# Fitting a helical minibinder to a rhomboid protein

A largely nonpolar surface with polar and charged groups scattered around it poses a double problem: a binder must cover the hydrocarbon without stranding those groups. Here that surface belonged to a peptidase S54 rhomboid domain-containing protein from *Corynebacterium argentoratense*. All structures and outcomes below came from model predictions, not experiments.

Target sequence: MSYYSTPSSPYADFFRTRKVTTALSVLIIACYFVLKPSWAGFSAYALDSGHWWVLVTNFFTHFSLDHLLFNVMMIVLVGGEIERVFGPGAMLLTFFLGGFGGTLAVWAFDPYSLTAGASSAGYAVMGVLLMMSRDKRGPAVLLGINILYSFFPGVSMWGHIGGLVGGFVAAGIIKAMFRRQQAGSRGAPWSMG

Starting binder: DLKEKREFIEFLKFNPLLIFEIIKKNFFDDGDSDDVKILEAIVNFFLDIFEFFDKFLKKLEKQ

Predicted complex (target, then binder):
Amino acid sequence: MSYYSTPSSPYADFFRTRKVTTALSVLIIACYFVLKPSWAGFSAYALDSGHWWVLVTNFFTHFSLDHLLFNVMMIVLVGGEIERVFGPGAMLLTFFLGGFGGTLAVWAFDPYSLTAGASSAGYAVMGVLLMMSRDKRGPAVLLGINILYSFFPGVSMWGHIGGLVGGFVAAGIIKAMFRRQQAGSRGAPWSMG
Amino acid sequence: DLKEKREFIEFLKFNPLLIFEIIKKNFFDDGDSDDVKILEAIVNFFLDIFEFFDKFLKKLEKQ
């Protein structure tokens, strides 16, 4: 057989078009089996001890399987659509502004708790979803139920707030990028919309 | 307790369903039926995982 054409599975099609989301999700899942919250989670104590990596590793570290699965679901479904619609750079920006936004908020307001999880990035993707959706009712309900019911070990309310703010910043940058592309479209007459 | 865990699982199941509706309403054009089916498959994958946890908890409640 020198050529074959097979129908792609819906799973392969989903992840092929969402490569940043796929990479982040795989990394988060892999880190669950490798990183311990005691070593990789964020606290001001960890920073004072010279464990600088916790500024980043905390986004990829989880205390429990249900927390991991929920965050992976949020990143895949919401983050994946950010990537599909706005591009891989938008997903990277959202994820890391969310993670760092959450970490900074915890550092400022709840520094001595041990915190970990991708939920700050989860709130960031929900924030982008809210800001970019034409009808805000659904995204507002989604955000509201998560604020009220999403309680996992090792999670700080300040991390969620910081993640959400990071998402709003990411949304602003994404909007500015698209306005600049529209204003700078000089290569093709049909792209002048 | 197990009752609280069951209520949490219902919350978990609600999230992918609501996300699916939000994305369909805001990010798909009428001609995107293949993209809807692809997204639906991933939504169903997460629902199946959460349903597995729900059934597991119900089994524990009977013991």
């Amino acid at each position: 057989m020198s050529y074959y054409s097979t129908p792609s599975s819906p799973y392969a099609d989903f992840f092929r078009t969402r490569k940043v989301t796929t990479a982040l999700s795989v990394l988060i899942i892999a880190c669950y089996f490798v990183l311990k919250p005691s070593w990789a989670g964020f606290s001001a104590y960890a920073l004072d001890s010279g464990h600088w990596w916790v500024l980043v590793t905390n986004f990829f570290t989880h205390f429990s399987l249900d927390h991991l699965l929920f965050n992976v679901m949020m990143i895949v479904l919401v983050g994946g659509e950010i990537e599909r619609v706005f591009g891989p750079g938008a997903m990277l920006l959202t994820f890391f502004l969310g993670g760092f936004g959450g970490t900074l908020a915890v550092w400022a307001f709840d520094p001595y708790s041990l915190t970990a999880g991708a939920s700050s990035a989860g709130y960031a993707v929900m924030g982008v979803l809210l800001m970019m959706s034409r009808d805000k009712r659904g995204p507002a309900v989604l955000l509201g139920i998560n604020i009220l019911y999403s309680f996992f070990p090792g999670v700080s309310m300040w991390g969620h707030i910081g993640g959400l703010v990071g998402g709003f910043v990411a949304a602003g940058i994404i909007k500015a990028m698209f306005r600049r592309q529209q204003a700078g479209s000089r290569g093709a007459p049909w792209s002048m919309g | 307790d197990l009752k609280e865990k069951r209520e949490f699982i219902e919350f978990l199941k609600f999230n992918p369903l609501l996300i699916f509706e939000i994305i369909k309403k805001n990010f798909f054009d009428d001609g995107d039926s293949d993209d809807v089916k692809i997204l639906e498959a991933i939504v169903n994958f997460f629902l199946d995982i959460f349903e597995f946890f729900d059934k597991f908890l119900k089994k524990l409640e009977k013991q």

Each design was compared with the parent sequence, the best binder up to that point. Mutated residues always belong to the binder.

## Leu18Ile + Lys25Met + Phe46Leu

Leu18 touched target Val141 and Leu142, Lys25 formed a salt bridge with target Asp135, and Phe46 covered target Val72, Met73, Val76 and Leu77. The mutations were expected to reduce affinity sharply. No reliable complex emerged, so blaming the lost ring or charge would be conjecture.

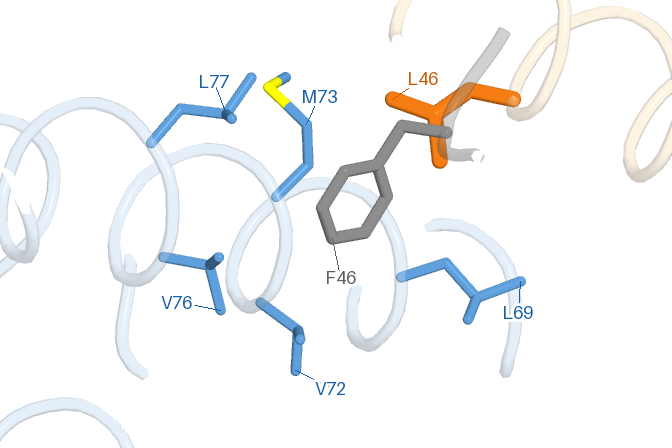
Phe46Leu is overlaid on the parent pose near target Met73 and Leu77, with the old side chain gray, the new orange and the target blue. These views use one predicted model apiece and draw its polar contacts as dashes; only those that persist from model to model count as bonds in the text.

## Phe11Gln + Asn15Gln

Phe11 lay against target Phe70, Ile145, Asn146, Tyr149 and Ser150; Asn15 touched target Phe70 and Met73 and hydrogen-bonded to Asn146. Predicted affinity hardly moved, and the parent sequence stayed. Gln11 retained only target Tyr149, while Gln15 reached target Leu142 and preserved the hydrogen bond, perhaps cushioning the loss.

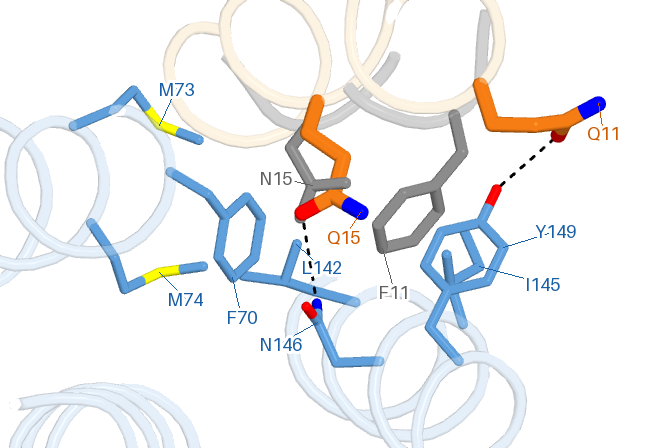
Phe11Gln + Asn15Gln appears with target Leu142, Asn146 and Tyr149.

## Leu18Ile + Lys25Asp + Phe50Glu

Leu18 met target Val141 and Leu142, Lys25 paired with target Asp135, and Phe50 rested on target Met73. This design was expected to be a weaker binder. Ile18 and Asp25 made no lasting contacts, and Glu50 only grazed the methionine. Carboxylates probably suited neither an acidic neighbor nor a nonpolar one.

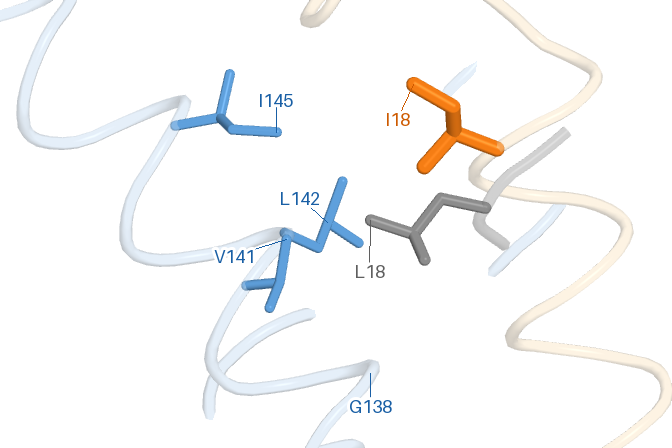
Leu18Ile is shown beside target Val141 and Leu142.

## Ile23His + Asn26Lys + Phe27Thr

Ile23 touched target Glu81, Asn26 hydrogen-bonded to the target backbone at Arg134 and Asp135, and Phe27 nestled against target Val85, Leu129 and Met132. Replacing them was predicted to destabilize the complex. His23 kept its neighbor, and Lys26 and Thr27 made backbone hydrogen bonds to target Arg134. The ring's nonpolar contacts vanished, a plausible cost.

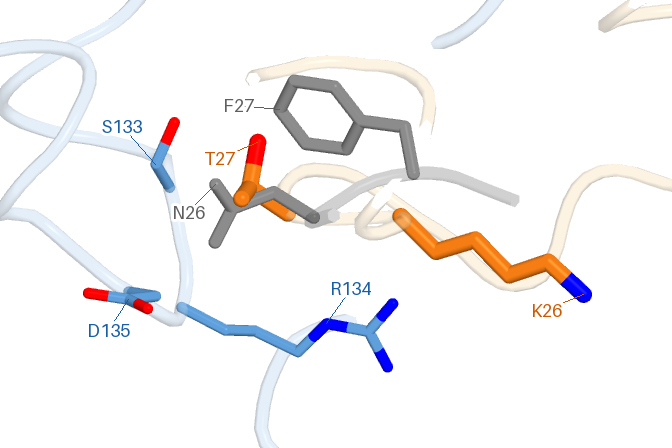
Asn26Lys + Phe27Thr is drawn near target Arg134, with the old binder overlaid on the new pose.

## Asn26Gln + Phe27Trp + Phe45Tyr

Asn26 and Phe27 held those same sites at the end of helix 1, while Phe45 on helix 2 met target Tyr11. The set was expected neither to help nor to hurt, and was dropped. Gln26 and Tyr45 preserved the old interactions; Trp27 added target Glu81, Ile82, Phe86 and a hydrogen bond to Ser133. Retaining amide and aromatic chemistry apparently sufficed.

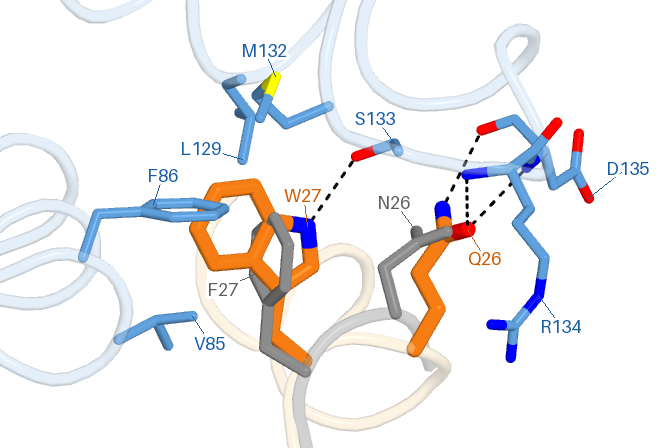
Asn26Gln + Phe27Trp is shown among target Val85, Met132 and Ser133.

## Leu18Phe + Ile42Leu

Leu18 contacted target Val141 and Leu142; Ile42 sat among target Tyr11, Phe14 and Leu77. Predicted stability was similar, leaving the parent sequence in place. Phe18 added target Gly138, and Leu42 traded target Leu77 for Val76, suggesting some freedom in hydrophobic shape.

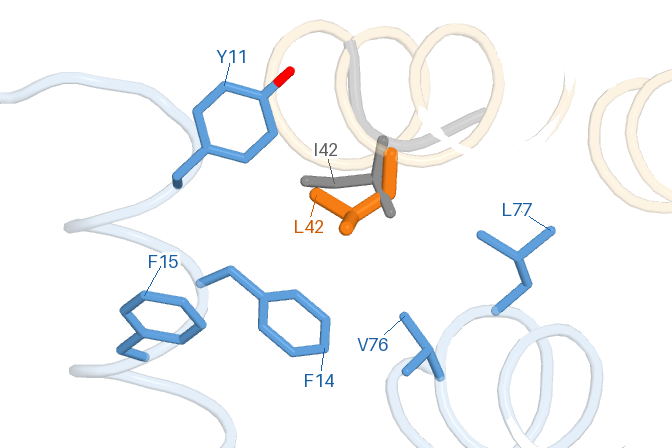
Ile42Leu appears beside target Tyr11, Phe14 and Val76.

## Leu18Tyr + Ile22Val + Phe28Leu

Leu18 and Ile22 shared target Leu142, with Ile22 also reaching target Leu129, Gly138 and Pro139. Loop residue Phe28 leaned on target Arg84. Expected affinity stayed level, and nothing was kept. Tyr18 gained target Gly138, Val22 lost target Leu142, and Leu28 only brushed the arginine. Enough packing probably survived.

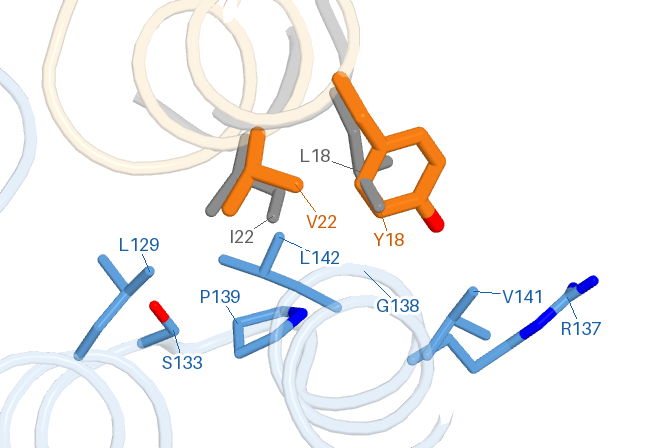
Leu18Tyr + Ile22Val is drawn with target Leu129, Gly138 and Leu142.

## Asn15Asp + Ile22Tyr + Phe46Tyr

Asn15 hydrogen-bonded to target Asn146, Ile22 lay against target Leu129 and Leu142, and Phe46 covered the patch around target Met73. This combination was predicted to destabilize the complex severely. Without a trustworthy pose, contacts offered no explanation, though added charge, bulk or hydroxyls may have clashed with nonpolar surroundings.

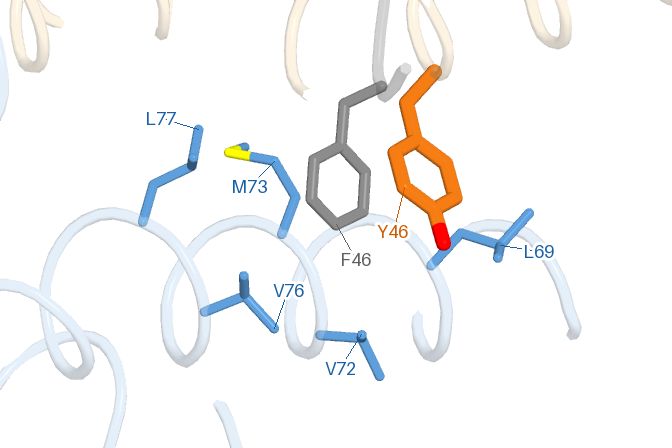
Phe46Tyr is overlaid on the parent pose beside target Met73 and Val76.

## Phe46Gln + Phe50Tyr

Both helix 2 rings touched target Met73, and Phe46 also reached target Val72, Val76 and Leu77. The pair was expected to hurt. Tyr50 kept its contact, but Gln46 lost both valines. Every design replacing Phe46 fared worse, suggesting that this patch preferred a large nonpolar ring, although none changed it alone.

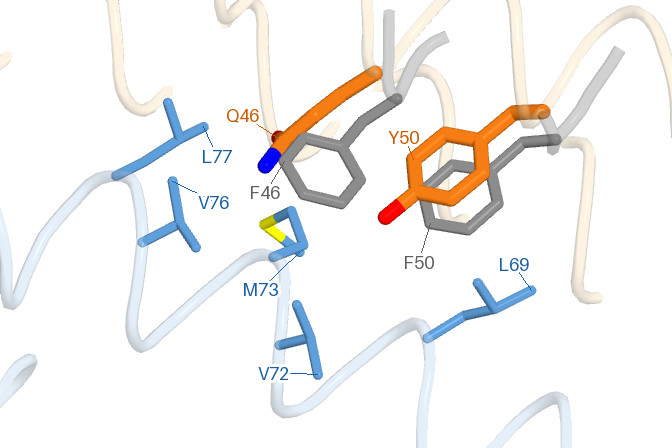
Phe46Gln + Phe50Tyr appears with target Val72, Met73 and Val76.

## Lys5Arg + Pro16Ala + Val43Thr

Lys5 had no stable partner, Pro16 touched target Met73, and Val43 touched target Leu77. These mutations were expected to enhance affinity, and the design became the parent sequence. Arg5 formed a salt bridge with target Asp66, while Ala16 and Thr43 merely skimmed the surface. The new ion pair may have helped, as may alanine's greater ease in a helix; their effects were not separated.

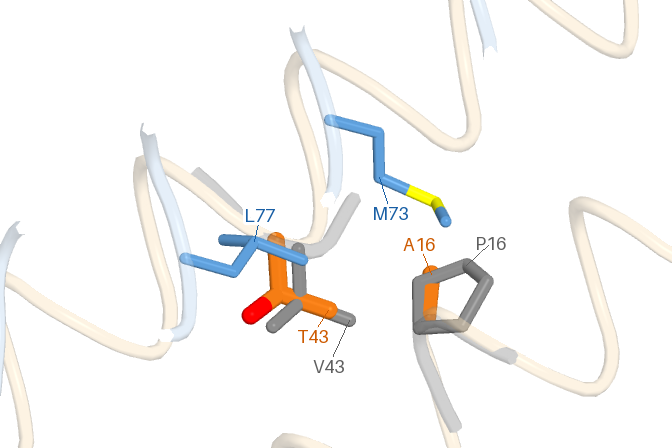
Pro16Ala + Val43Thr is shown near target Met73 and Leu77.

## Glu4Ala + Ile42Pro + Phe53Ile

Glu4 lacked steady contacts, Ile42 met target Tyr11, Phe14 and Leu77, and Phe53 met target Leu65 and Leu69. The design was expected to bind about equally well and was set aside. Pro42 lost the tyrosine, and Ile53 scarcely reached target Leu69. The contacts did not explain this tolerance, surprising for proline in a helix.

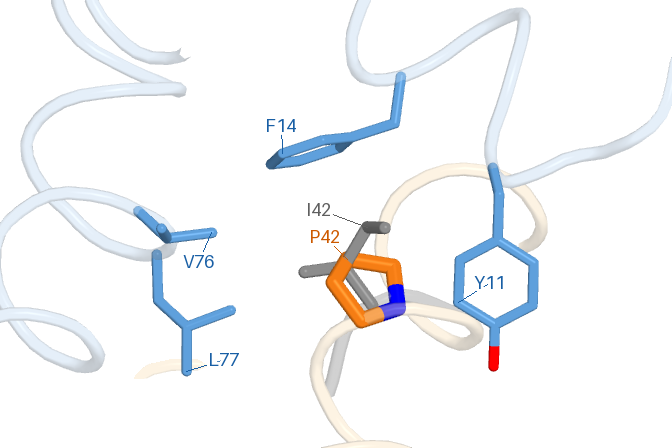
Ile42Pro is drawn beside target Tyr11, Phe14 and Leu77.

## Glu7Ile + Leu12Val + Ala16Glu

Glu7 grazed target Tyr149, Leu12 contacted target Leu69 and Phe70, and Ala16 lightly met target Met73 and Leu77. A much weaker binder was predicted. Ile7 reached target Phe152, Val12 kept only target Phe70, and Glu16 pressed against target Met73. Burying a charge where proline and alanine had fitted was a likely, though unisolated, cause.

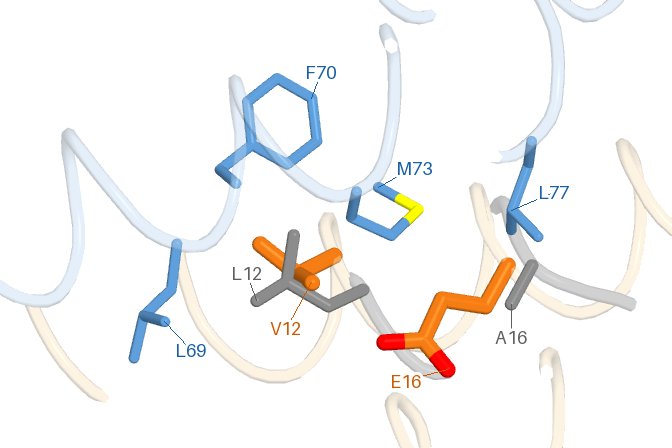
Leu12Val + Ala16Glu appears with target Phe70 and Met73.

## Glu7Met + Phe11Arg

Glu7 brushed target Tyr149, and Phe11 lay against target Ile145, Asn146 and Tyr149. Predicted affinity was essentially unchanged, so the parent sequence remained. Met7 found no lasting partner. Arg11 rested on the tyrosine and hydrogen-bonded to its backbone, possibly offsetting lost packing.

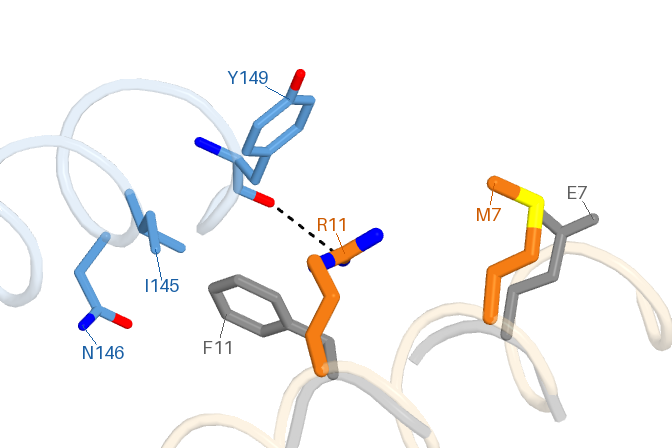
Glu7Met + Phe11Arg is shown near target Ile145 and Tyr149.

## Asn15Gln + Ile38Glu

Asn15 touched target Met73 and hydrogen-bonded to Asn146; Ile38 contacted target Pro10, Asp13 and Phe14. The pair was predicted to be neutral and was not retained. Gln15 preserved both interactions. Glu38 formed a salt bridge with target Arg18 but approached target Asp13, so attraction and repulsion may have cancelled.

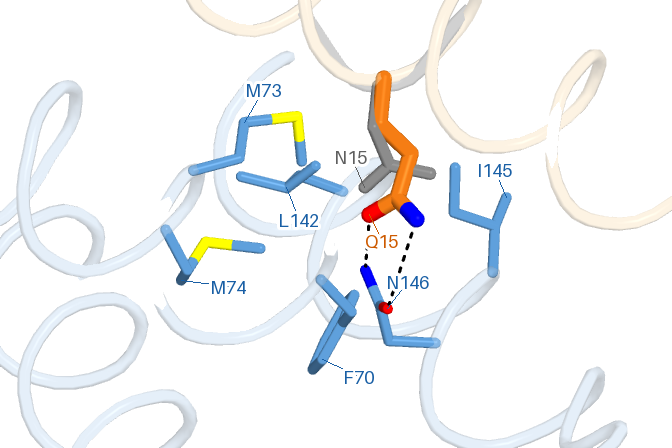
Asn15Gln is drawn with target Met73 and Asn146.

## Leu12Ser + Ser33Glu

Leu12 lay against target Leu69 and Phe70, while Ser33 had no regular partner. The mutations were predicted to stabilize the complex, and both were kept. Ser12 only grazed target Phe70 and Met73, and Glu33 made no steady contact, so neither directly explained the gain. Binder Phe11 and Asn15 regained target Phe70, hinting that helix 1 had settled differently.

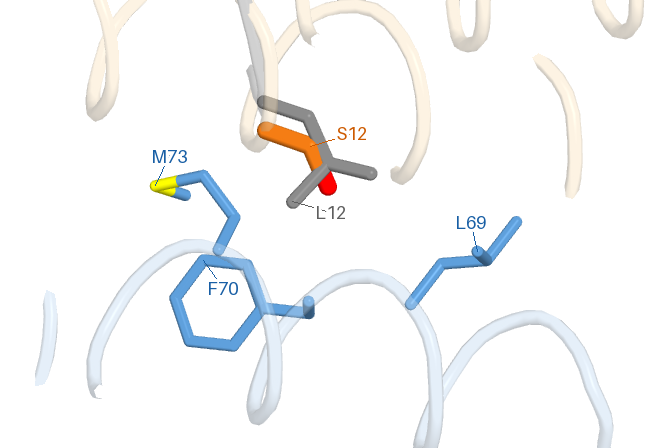
Leu12Ser appears beside target Leu69, Phe70 and Met73.

## Lys5Arg + Leu12Ser + Pro16Ala + Ser33Glu + Val43Thr

The best design carried these five mutations. It had a confidently modelled interface and was expected to be a much stronger binder than the starting sequence.

Final binder: DLKERREFIEFSKFNALLIFEIIKKNFFDDGDEDDVKILEAITNFFLDIFEFFDKFLKKLEKQ

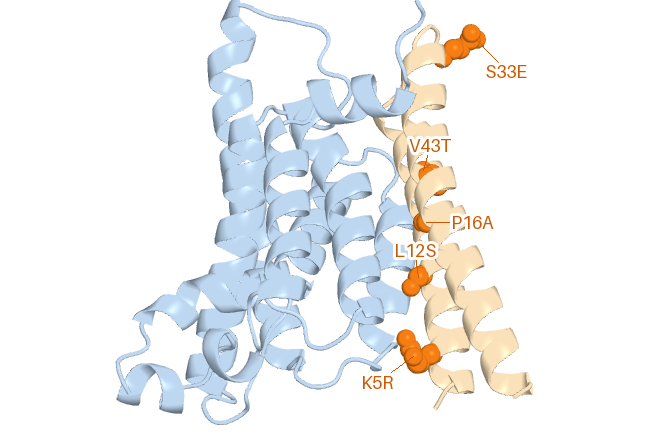
The final complex shows the target in pale blue, the binder in pale orange and the mutated side chains as orange spheres.

## What this target wanted from a binder

The predictions favored a hydrophobic face spanning both helices. Binder Ile19, Ile42 and Phe46 surrounded target Leu77, binder Phe50 covered target Met73, and binder Leu18 and Ile22 met target Leu142. Phenylalanine at position 46 and an aromatic ring at 27 appeared worth keeping, whereas position 11 accepted polar replacements.

Among the binder's polar positions, favored designs had arginine at 5 and lysine at 25 opposite target aspartates, with hydrogen-bonding amides at 15 and 26. Small residues at 12 and 16 accompanied the gains.

The predictions disfavored designs with acids at binder positions 15, 16, 25 or 50, threonine at 27, or any tested replacement of Phe46. Because mutations always came in groups, each preference remained an inference.